A protein surface that mixes charged side chains, histidines and nonpolar groups poses a chemical problem: a binder must cover the greasy parts without stranding polar groups away from water. The site studied here, formed by helices and loops of a DinB-like domain-containing protein from an unclassified Chloroflexota bacterium, was such a surface. All structures and binding effects described were inferred by computation, and none was observed experimentally.

Target sequence: MRTDDLHYDEDTAFTLADDAATIAAIVRRTPDEQLRAVKIGDWTAKEVIGHIADLAEIFAERVRRCAAEDRPALPGADQDVLHAERDNNDADPMALSKRLQAAHAEIVQLLQRTRVGDRVGVHAERGPVTAGWLGAYQSRHAHEHVTELQPHFPPR

Starting nanobody: QVQLQESGGGLVQAGDSLRLSCTTSGSMFSLDEFGWFRQAPGEEREFGASIILYRDTDYADSVKGRFTISRDNAKNTVYLQMNSLKAEDTAVYYCAAKRFGFPVKRGDYPYWGQGTQVTVSS

Here is the predicted structure of the unmutated complex.
Amino acid sequence: MRTDDLHYDEDTAFTLADDAATIAAIVRRTPDEQLRAVKIGDWTAKEVIGHIADLAEIFAERVRRCAAEDRPALPGADQDVLHAERDNNDADPMALSKRLQAAHAEIVQLLQRTRVGDRVGVHAERGPVTAGWLGAYQSRHAHEHVTELQPHFPPR
Amino acid sequence: QVQLQESGGGLVQAGDSLRLSCTTSGSMFSLDEFGWFRQAPGEEREFGASIILYRDTDYADSVKGRFTISRDNAKNTVYLQMNSLKAEDTAVYYCAAKRFGFPVKRGDYPYWGQGTQVTVSS
């Protein structure tokens, strides 16, 4: 599916909630040592979880600003700098999970309000985007990471 | 400082298959989107295929069903499997990528390889 064609709907809202629940279950059943040891490419699984939470909070803020402001300027974020500054491998994994859940819940709550999904913000690199598109992008991005993580941490 | 290097191009006959590789000189995990583009002589560069993260793929209509993009993070490599090649697939093929961040419009990638020539004869 093309990135320009992303659409926010009830399946998107379900996926945001379901992916947060999946991460919470992984964190709850997995010793912290294993979260820090398992590698997904060059990052540890815990670093990937923290990255998902960081992005979720950025996208929740963007959706919130689109809901509250008229065509807000949405600044770019340097994810490599954010990753280095957060040091997510040292974070409490339950705290990372709670941050992700809260951010995805806020996106869902904002976008179920009438016409919020149609509100426009202006992204520094992409230009005009809708709040609905922002929610859909976070959903697809988070879901791709969760799908890659799951085989490393099967349920009991 | 991310460098992309294509390989696997060459001369083949119509109907053959060919697999292109694109390797990165740095960490591939920090790159969240890859694309394959192609440019025939005297034409503008055109989109062929893209992959976001692990499995989120898109294809130009002209190659859909014949080409497959894939990613192997352990080998820092993105592939383009090209089946049922036609003379009109003759072009220089370019790998492109962007870092983690916000989505860009198609073709607005900051990192590009040097290209590999694919020539399909009948």
């Amino acid at each position: 599916m093309r990135t320009d064609d992303l659409h926010y709907d009830e399946d998107t809202a379900f996926t945001l909630a379901d992916d947060a629940a999946t991460i919470a279950a992984i964190v709850r059943r997995t010793p912290d040592e294993q979260l820090r040891a398992v590698k997904i490419g060059d990052w540890t699984a815990k670093e990937v979880i923290g990255h998902i939470a960081d992005l979720a909070e950025i996208f929740a803020e963007r959706v919130r600003r689109c809901a509250a402001e008229d065509r807000p300027a949405l600044p770019g974020a340097d994810q490599d700098v954010l990753h280095a500054e957060r040091d997510n491998n040292d974070a409490d994994p339950m705290a990372l999970s709670k941050r992700l859940q809260a951010a995805h819940a806020e996106i869902v709550q904002l976008l179920q309000r009438t016409r919020v999904g149609d509100r426009v913000g202006v992204h520094a690199e992409r230009g005009p985007v809708t709040a609905g598109w922002l929610g859909a992008y976070q959903s697809r991005h988070a879901h791709e990471h969760v799908t890659e993580l799951q085989p490393h941490f099967p349920p009991r | 400082q991310v460098q992309l290097q294509e390989s696997g191009g060459g001369l083949v006959q119509a109907g053959d298959s060919l697999r292109l590789s694109c390797t990165t000189s740095g960490s591939m995990f920090s790159l969240d989107e890859f694309g394959w583009f192609r440019q025939a002589p005297g034409e503008e560069r055109e989109f062929g295929a893209s992959i976001i993260l692990y499995r989120d793929t898109d294809y130009a209509d002209s190659v859909k069903g014949r080409f497959t993009i894939s990613r192997d993070n352990a080998k820092n490599t993105v592939y383009l499997q090209m089946n049922s090649l036609k003379a009109e697939d003759t072009a220089v093929y370019y790998c492109a990528a962007k870092r983690f961040g916000f989505p860009v419009k198609r073709g607005d990638y900051p990192y590009w390889g040097q290209g590999t020539q694919v020539t399909v004869s009948s």

Residues are numbered sequentially along each chain, without an antibody numbering scheme. Replacements were always made in the binder, each time on the current lead. The first lead was the starting nanobody, which could not be placed reliably on the target, so its contacts were unknown.

## Design 1

Ser27Asp+Asp58Ser added a negative charge to CDR1 and removed one from CDR2. The pair produced weaker predicted binding and was dropped. The binder's position remained uncertain, leaving no contacts to explain the loss.

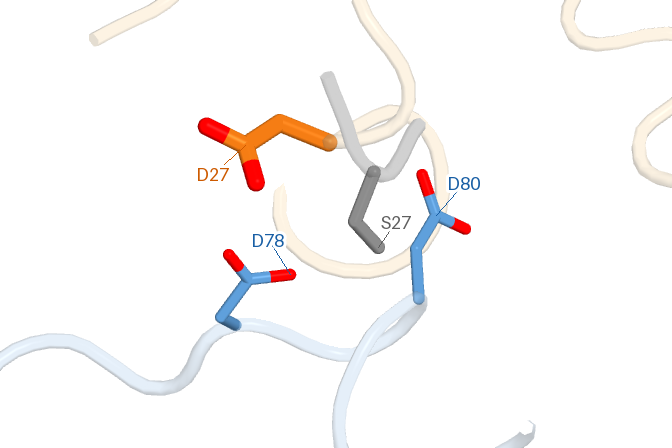
Ser27Asp near target Asp78 and Asp80, with the old binder overlaid on the new pose; in close-ups, old side chains are gray, new ones orange and target residues blue. Each close-up shows one of several predicted models, with close polar atoms joined by dashes; the discussion ignores those that don't recur across predictions.

## Design 2

Phe29Arg exchanged an aromatic ring in CDR1 for a flexible cation. The binder's modelled hold on the target loosened. Losing nonpolar surface may have mattered, but no dependable structure supported this.

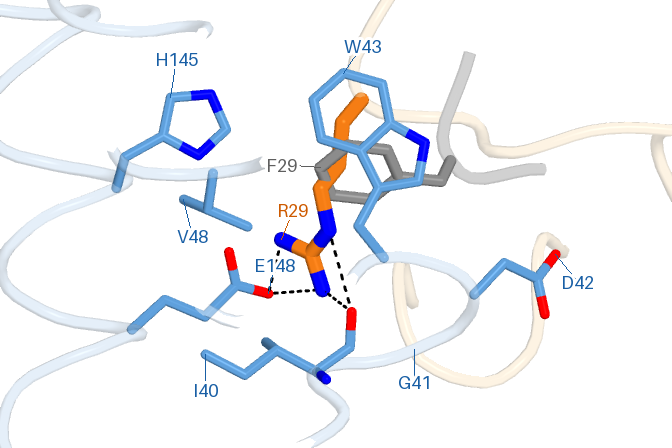
Phe29Arg with target Ile40, Trp43 and His145.

## Design 3

Tyr54Leu+Val104Phe removed a ring from CDR2 and added one to CDR3. Predicted affinity roughly matched that of the current lead, which was retained. With placement still unresolved, two neutral changes could not be distinguished from two that cancelled.

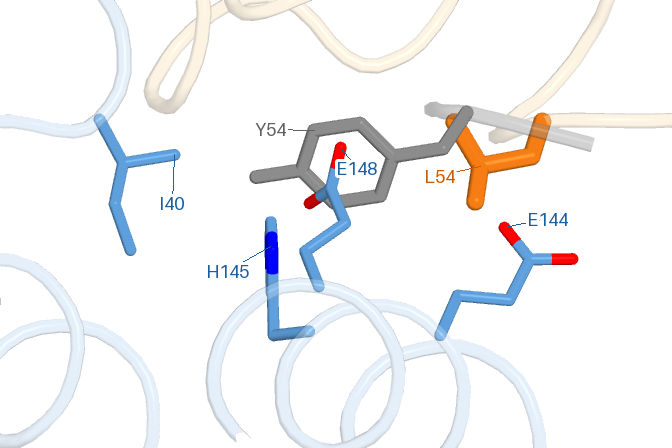
Tyr54Leu with target Ile40, Glu144, His145 and Glu148.

## Design 4

Ser27Gly+Arg99Asp made CDR1 more flexible and reversed a charge in CDR3. The target was predicted to be engaged less well than by the current lead. No reliable complex emerged to implicate either replacement.

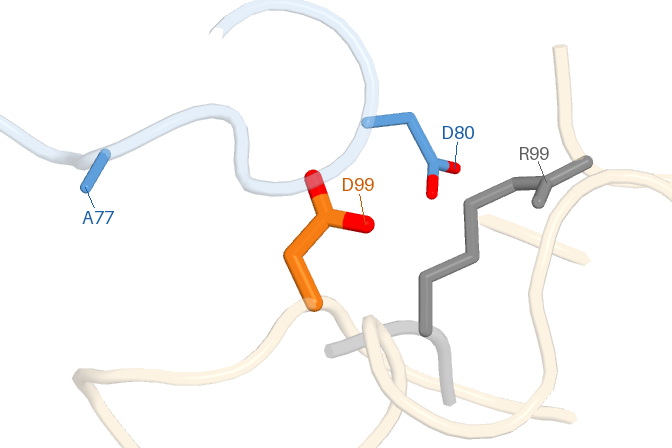
Arg99Asp with target Ala77 and Asp80.

## Design 5

Leu53Ile+Arg55Tyr, both in CDR2, moved a side-chain branch toward the backbone and exchanged a cation for a phenol. According to the model, the pair likely diminished binding. The geometry was again too uncertain to suggest why.

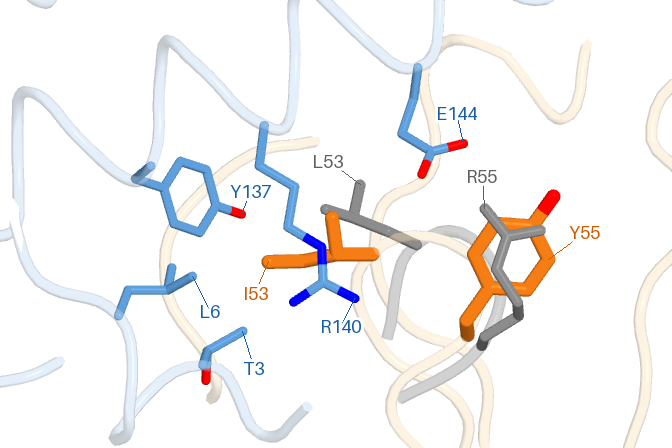
Leu53Ile+Arg55Tyr near target Tyr137, Arg140 and Glu144, with the old binder overlaid on the new pose.

## Design 6

Tyr54Lys put a charged chain in place of the CDR2 ring. In the predictions, this looked like a step backward. Although no contacts could be assigned, the isolated change suggested that lysine suited this position less well than tyrosine.

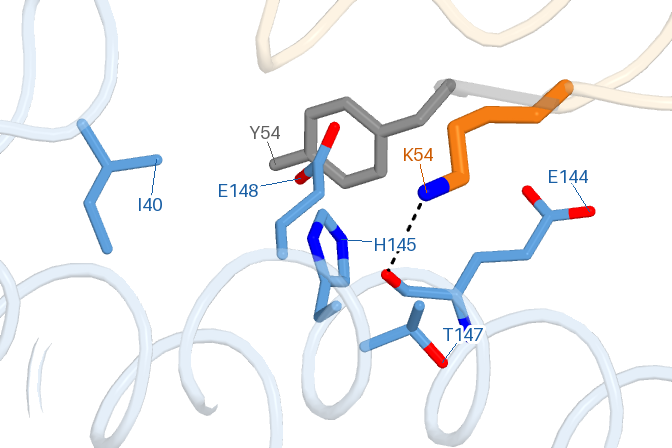
Tyr54Lys with target Ile40, Glu144, His145 and Glu148.

## Design 7

Val104Glu made a small nonpolar CDR3 residue acidic. The result was weaker computed binding, still without a trustworthy structure to account for it. The starting nanobody remained the current lead.

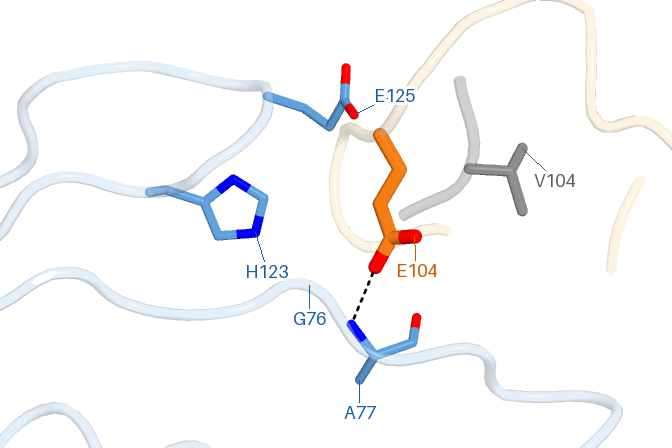
Val104Glu near target His123 and Glu125, with the old binder overlaid on the new pose.

## Design 8

Ser30Arg+Arg99Tyr added a cation to CDR1 and replaced one in CDR3 with an aromatic ring. The predicted hold tightened, and this design became the current lead.

The binder now took a defined position, with Arg30 against the target's Trp43 and Tyr99 against its Leu82. Arginine can lie along an indole ring, and tyrosine offers leucine a broad nonpolar face. Either or both could have anchored the complex.

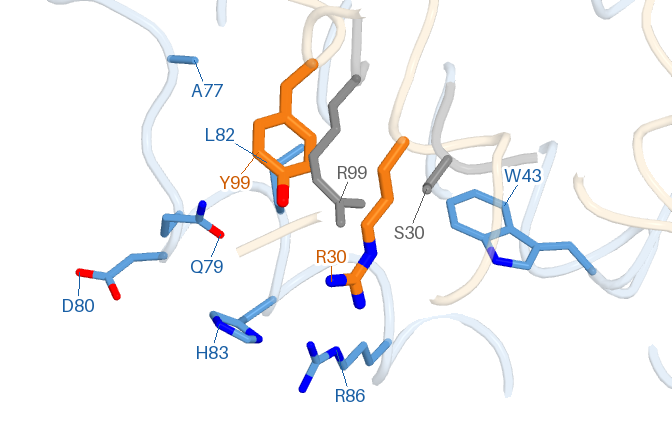
Ser30Arg+Arg99Tyr with target Trp43, Asp80 and Leu82.

## Design 9

Phe29Leu+Pro103Leu altered two interface residues. Phe29 had touched the target's Ile40, Gly41, Trp43, Val48 and His145, while Pro103 had met its His123, Arg126, Trp133 and Tyr137. Predicted affinity increased, and both replacements were carried forward.

Leu29 kept only Trp43, whereas Leu103 retained the proline's partners and also reached the target's Phe59. Elsewhere, binder Leu53 gained contact with target His145, and the backbone of binder Arg55 hydrogen-bonded to target Glu144. Leucine plausibly filled the aromatic patch better than proline, although neither replacement was tested alone.

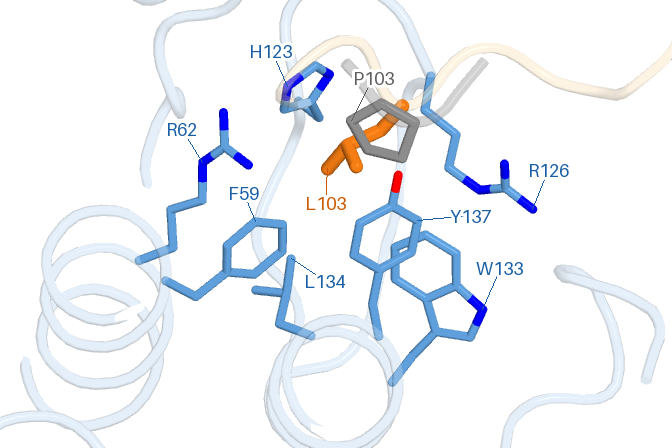
Pro103Leu with target Phe59, His123, Trp133 and Tyr137.

## Design 10

Arg30Phe+Tyr54Lys replaced the arginine beside target Trp43 and a tyrosine that lay against target Ile40, Glu144, His145 and Glu148, hydrogen-bonding to the histidine. Modelled engagement was far worse than in the current lead, and the binder could no longer be placed reliably.

Despite the nearby glutamates, lysine probably could not replace the ring's packing and hydrogen bond. This agreed with design 6, though Phe30 may also have contributed.

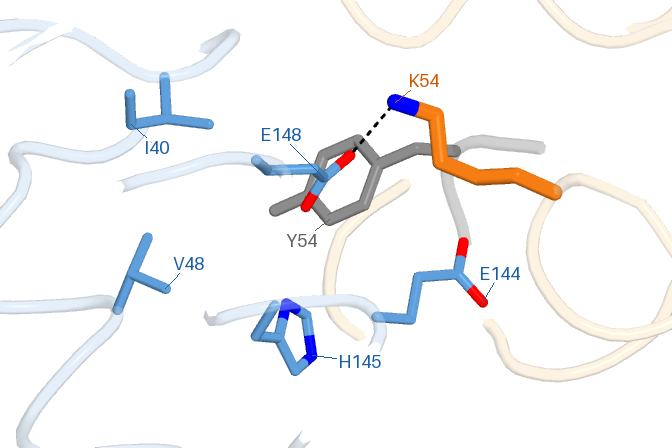
Tyr54Lys with target Ile40, Glu144, His145 and Glu148.

## Design 11

Leu103Tyr+Val104Asp changed the leucine in the target's aromatic patch and its neighbour, whose backbone hydrogen-bonded to target Arg126. The model indicated that binding was likely much diminished, and gave no dependable arrangement. Tyrosine may have been too bulky, or an acid at position 104 unfavorable, as design 7 had suggested.

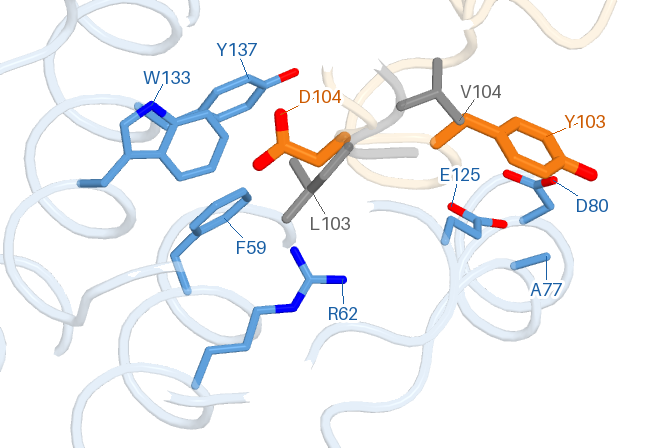
Leu103Tyr+Val104Asp near target Phe59, Glu125 and Trp133, with the variant overlaid on the earlier design's pose.

## Design 12

Leu53Ile+Leu103Thr introduced β-branching at two leucines, the first touching target His141, Glu144 and His145, the second occupying the aromatic patch. Computationally, this looked like a large setback, and the defined complex was lost. Threonine, being shorter and polar, may have underfilled the patch, but Ile53 had also appeared in the weaker design 5.

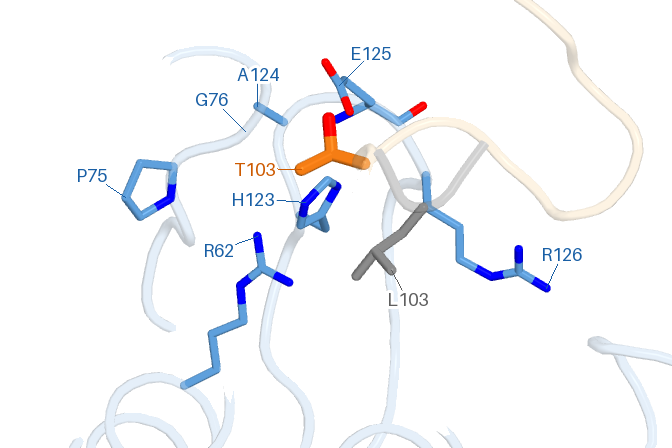
Leu103Thr near target Arg62, His123 and Arg126, with the variant overlaid on the earlier design's pose.

## Design 13

Arg55Tyr removed a CDR2 residue that formed salt bridges with target Glu144 and Glu148 and a backbone hydrogen bond to Glu144. It produced weaker predicted binding and was discarded.

The binder shifted, and Tyr55 leaned against and hydrogen-bonded to target Arg140. New contacts included binder Leu29 with target His145, but binder Ser27 lost its hydrogen bond to target Asp42, and binder Tyr54 left target Ile40. A neutral ring apparently could not compensate for the lost charge pairing.

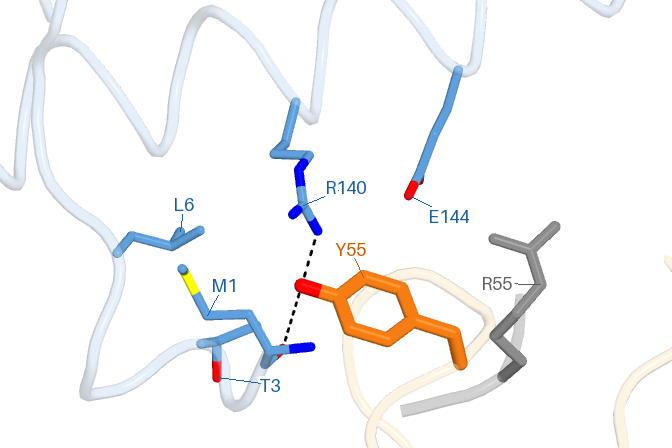
Arg55Tyr near target Arg140 and Glu144, with the old binder overlaid on the new pose.

## Design 14

Asp56Asn+Gly101Asn placed amides in CDR2 and CDR3. Asp56 had formed a salt bridge with target Arg140 and a hydrogen bond to the backbone of target Met1, while sitting against the like-charged Glu144. Gly101 had only grazed the target's Leu55, Arg62, His123 and Glu125.

The computed hold loosened greatly, leaving the binder's position undetermined. Any relief of repulsion was presumably outweighed by the lost salt bridge, crowding at position 101, or both.

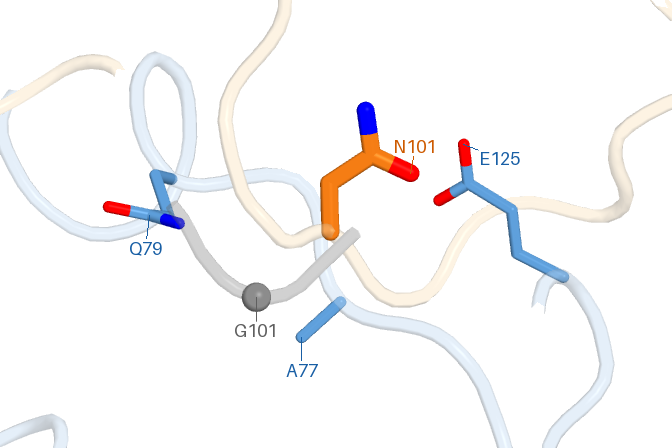
Gly101Asn with target Ala77, Gln79 and Glu125.

## Design 15

Gly101Thr+Leu103Phe enlarged both the lightly contacting glycine and the leucine in the aromatic patch. Predicted affinity fell far below that of the current lead, and no credible placement survived. The loop may have lacked room for either enlargement, or needed glycine's backbone freedom.

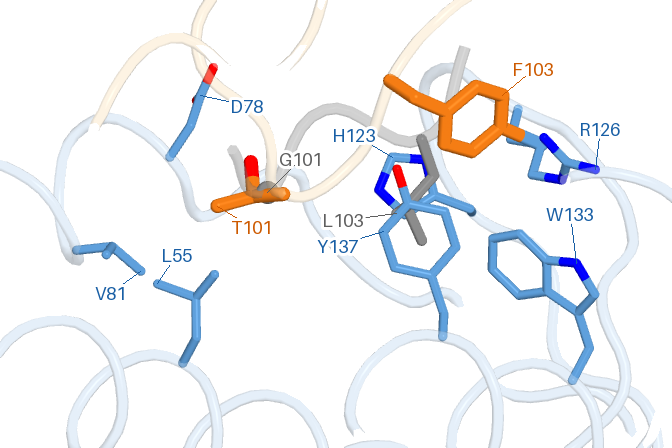
Gly101Thr+Leu103Phe with target Leu55, His123, Trp133 and Tyr137.

## Design 16

Phe100Ala removed a CDR3 ring that had rested against target His51 and Leu55. The target was predicted to be engaged far better, and this design became the current lead.

Ala100 kept only Leu55. Binder Ser27 gained contact with target Trp43, binder Leu53 reached target Arg140, and framework Asn76 hydrogen-bonded to target Asp42. Binder Asp56 no longer lay close to the like-charged target Glu144, although binder Arg55 lost its backbone bond to that glutamate. The ring had probably kept the loops from settling, so its own contacts were a poor guide to its value.

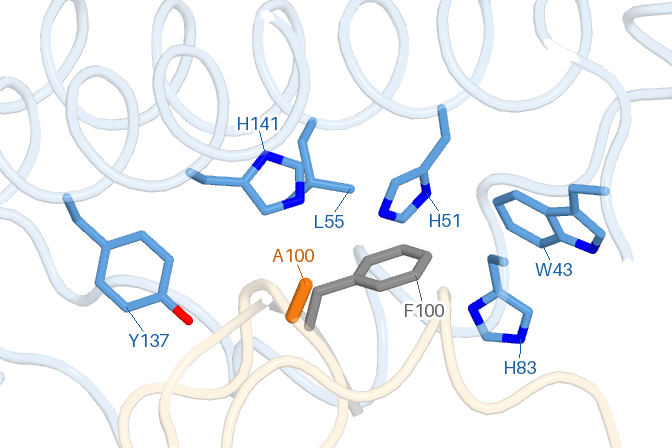
Phe100Ala with target His51, Leu55 and Tyr137.

## Design 17

Asp58Gln+Leu103Ile neutralized the CDR2 partner of target Arg2 and reshaped the leucine, which now also touched target Arg62 and made a backbone hydrogen bond to target Arg126. According to the model, binding likely declined sharply, and the complex became undefined. The broken salt bridge and isoleucine's different shape were both plausible causes.

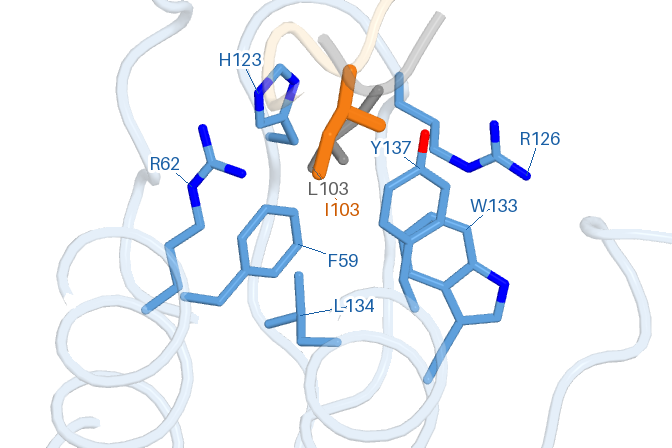
Leu103Ile with target Phe59, Arg126, Trp133 and Tyr137.

## Design 18

Gly101Leu added a side chain where the binder's backbone now hydrogen-bonded to target Arg62 and Tyr137. In the predictions, it looked like a step backward and was not kept.

Leu101 reached the target's Leu55, Ile58 and Phe59, and the backbones of binder Tyr54 and Ala100 gained bonds to target Glu144 and Tyr137, respectively. However, the glycine's bonds disappeared, as did the contacts of binder Leu53 with target Arg140 and binder Lys105 with target Arg126. Close backbone approach seemed worth more than added nonpolar contact, consistent with the designs carrying asparagine or threonine here.

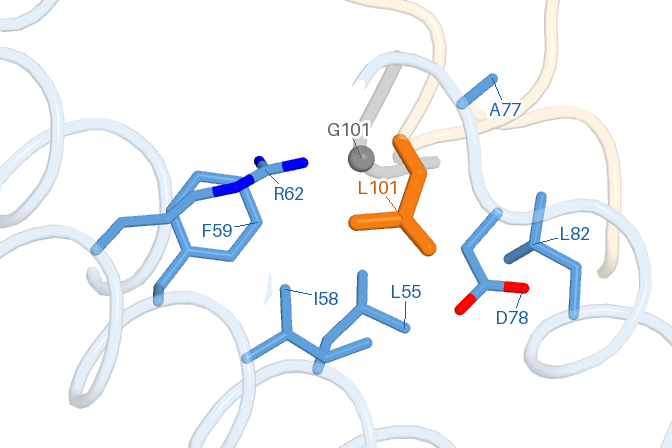
Gly101Leu with target Leu55, Ile58, Phe59 and Arg62.

## The resulting binder

Design 16 was the best overall, carrying Phe29Leu+Ser30Arg+Arg99Tyr+Phe100Ala+Pro103Leu. It had a confidently modelled interface and far better predicted binding than the starting nanobody.

Final sequence: QVQLQESGGGLVQAGDSLRLSCTTSGSMLRLDEFGWFRQAPGEEREFGASIILYRDTDYADSVKGRFTISRDNAKNTVYLQMNSLKAEDTAVYYCAAKYAGFLVKRGDYPYWGQGTQVTVSS

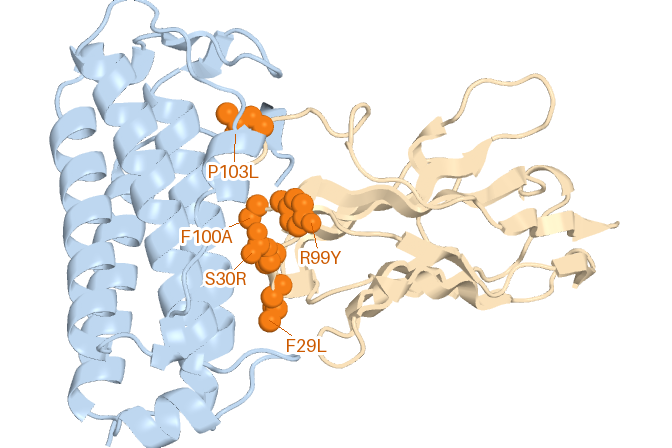
The final complex, with the target pale blue, the binder pale orange and side chains that differ from the start as orange spheres.

In CDR3, the predictions favored a small residue at 100, glycine at 101 and leucine at 103 among the target's Phe59, Trp133 and Tyr137, with the binder's Tyr99 and Phe102 covering target Leu82. In CDR1, the favored design gathered Ser27, Leu29 and Arg30 around target Trp43. CDR2 supplied Tyr54 against target His145 and complementary charges, pairing binder Arg55 with target Glu148 and binder Asp58 with target Arg2.

The predictions disfavored bulk at binder positions 100 and 101, lysine at 54, loss of the cation at 55 and an acid at 104. Aromatic or β-branched residues at 103 and neutralization of the CDR2 aspartates also fared poorly, although these were tested only alongside other replacements.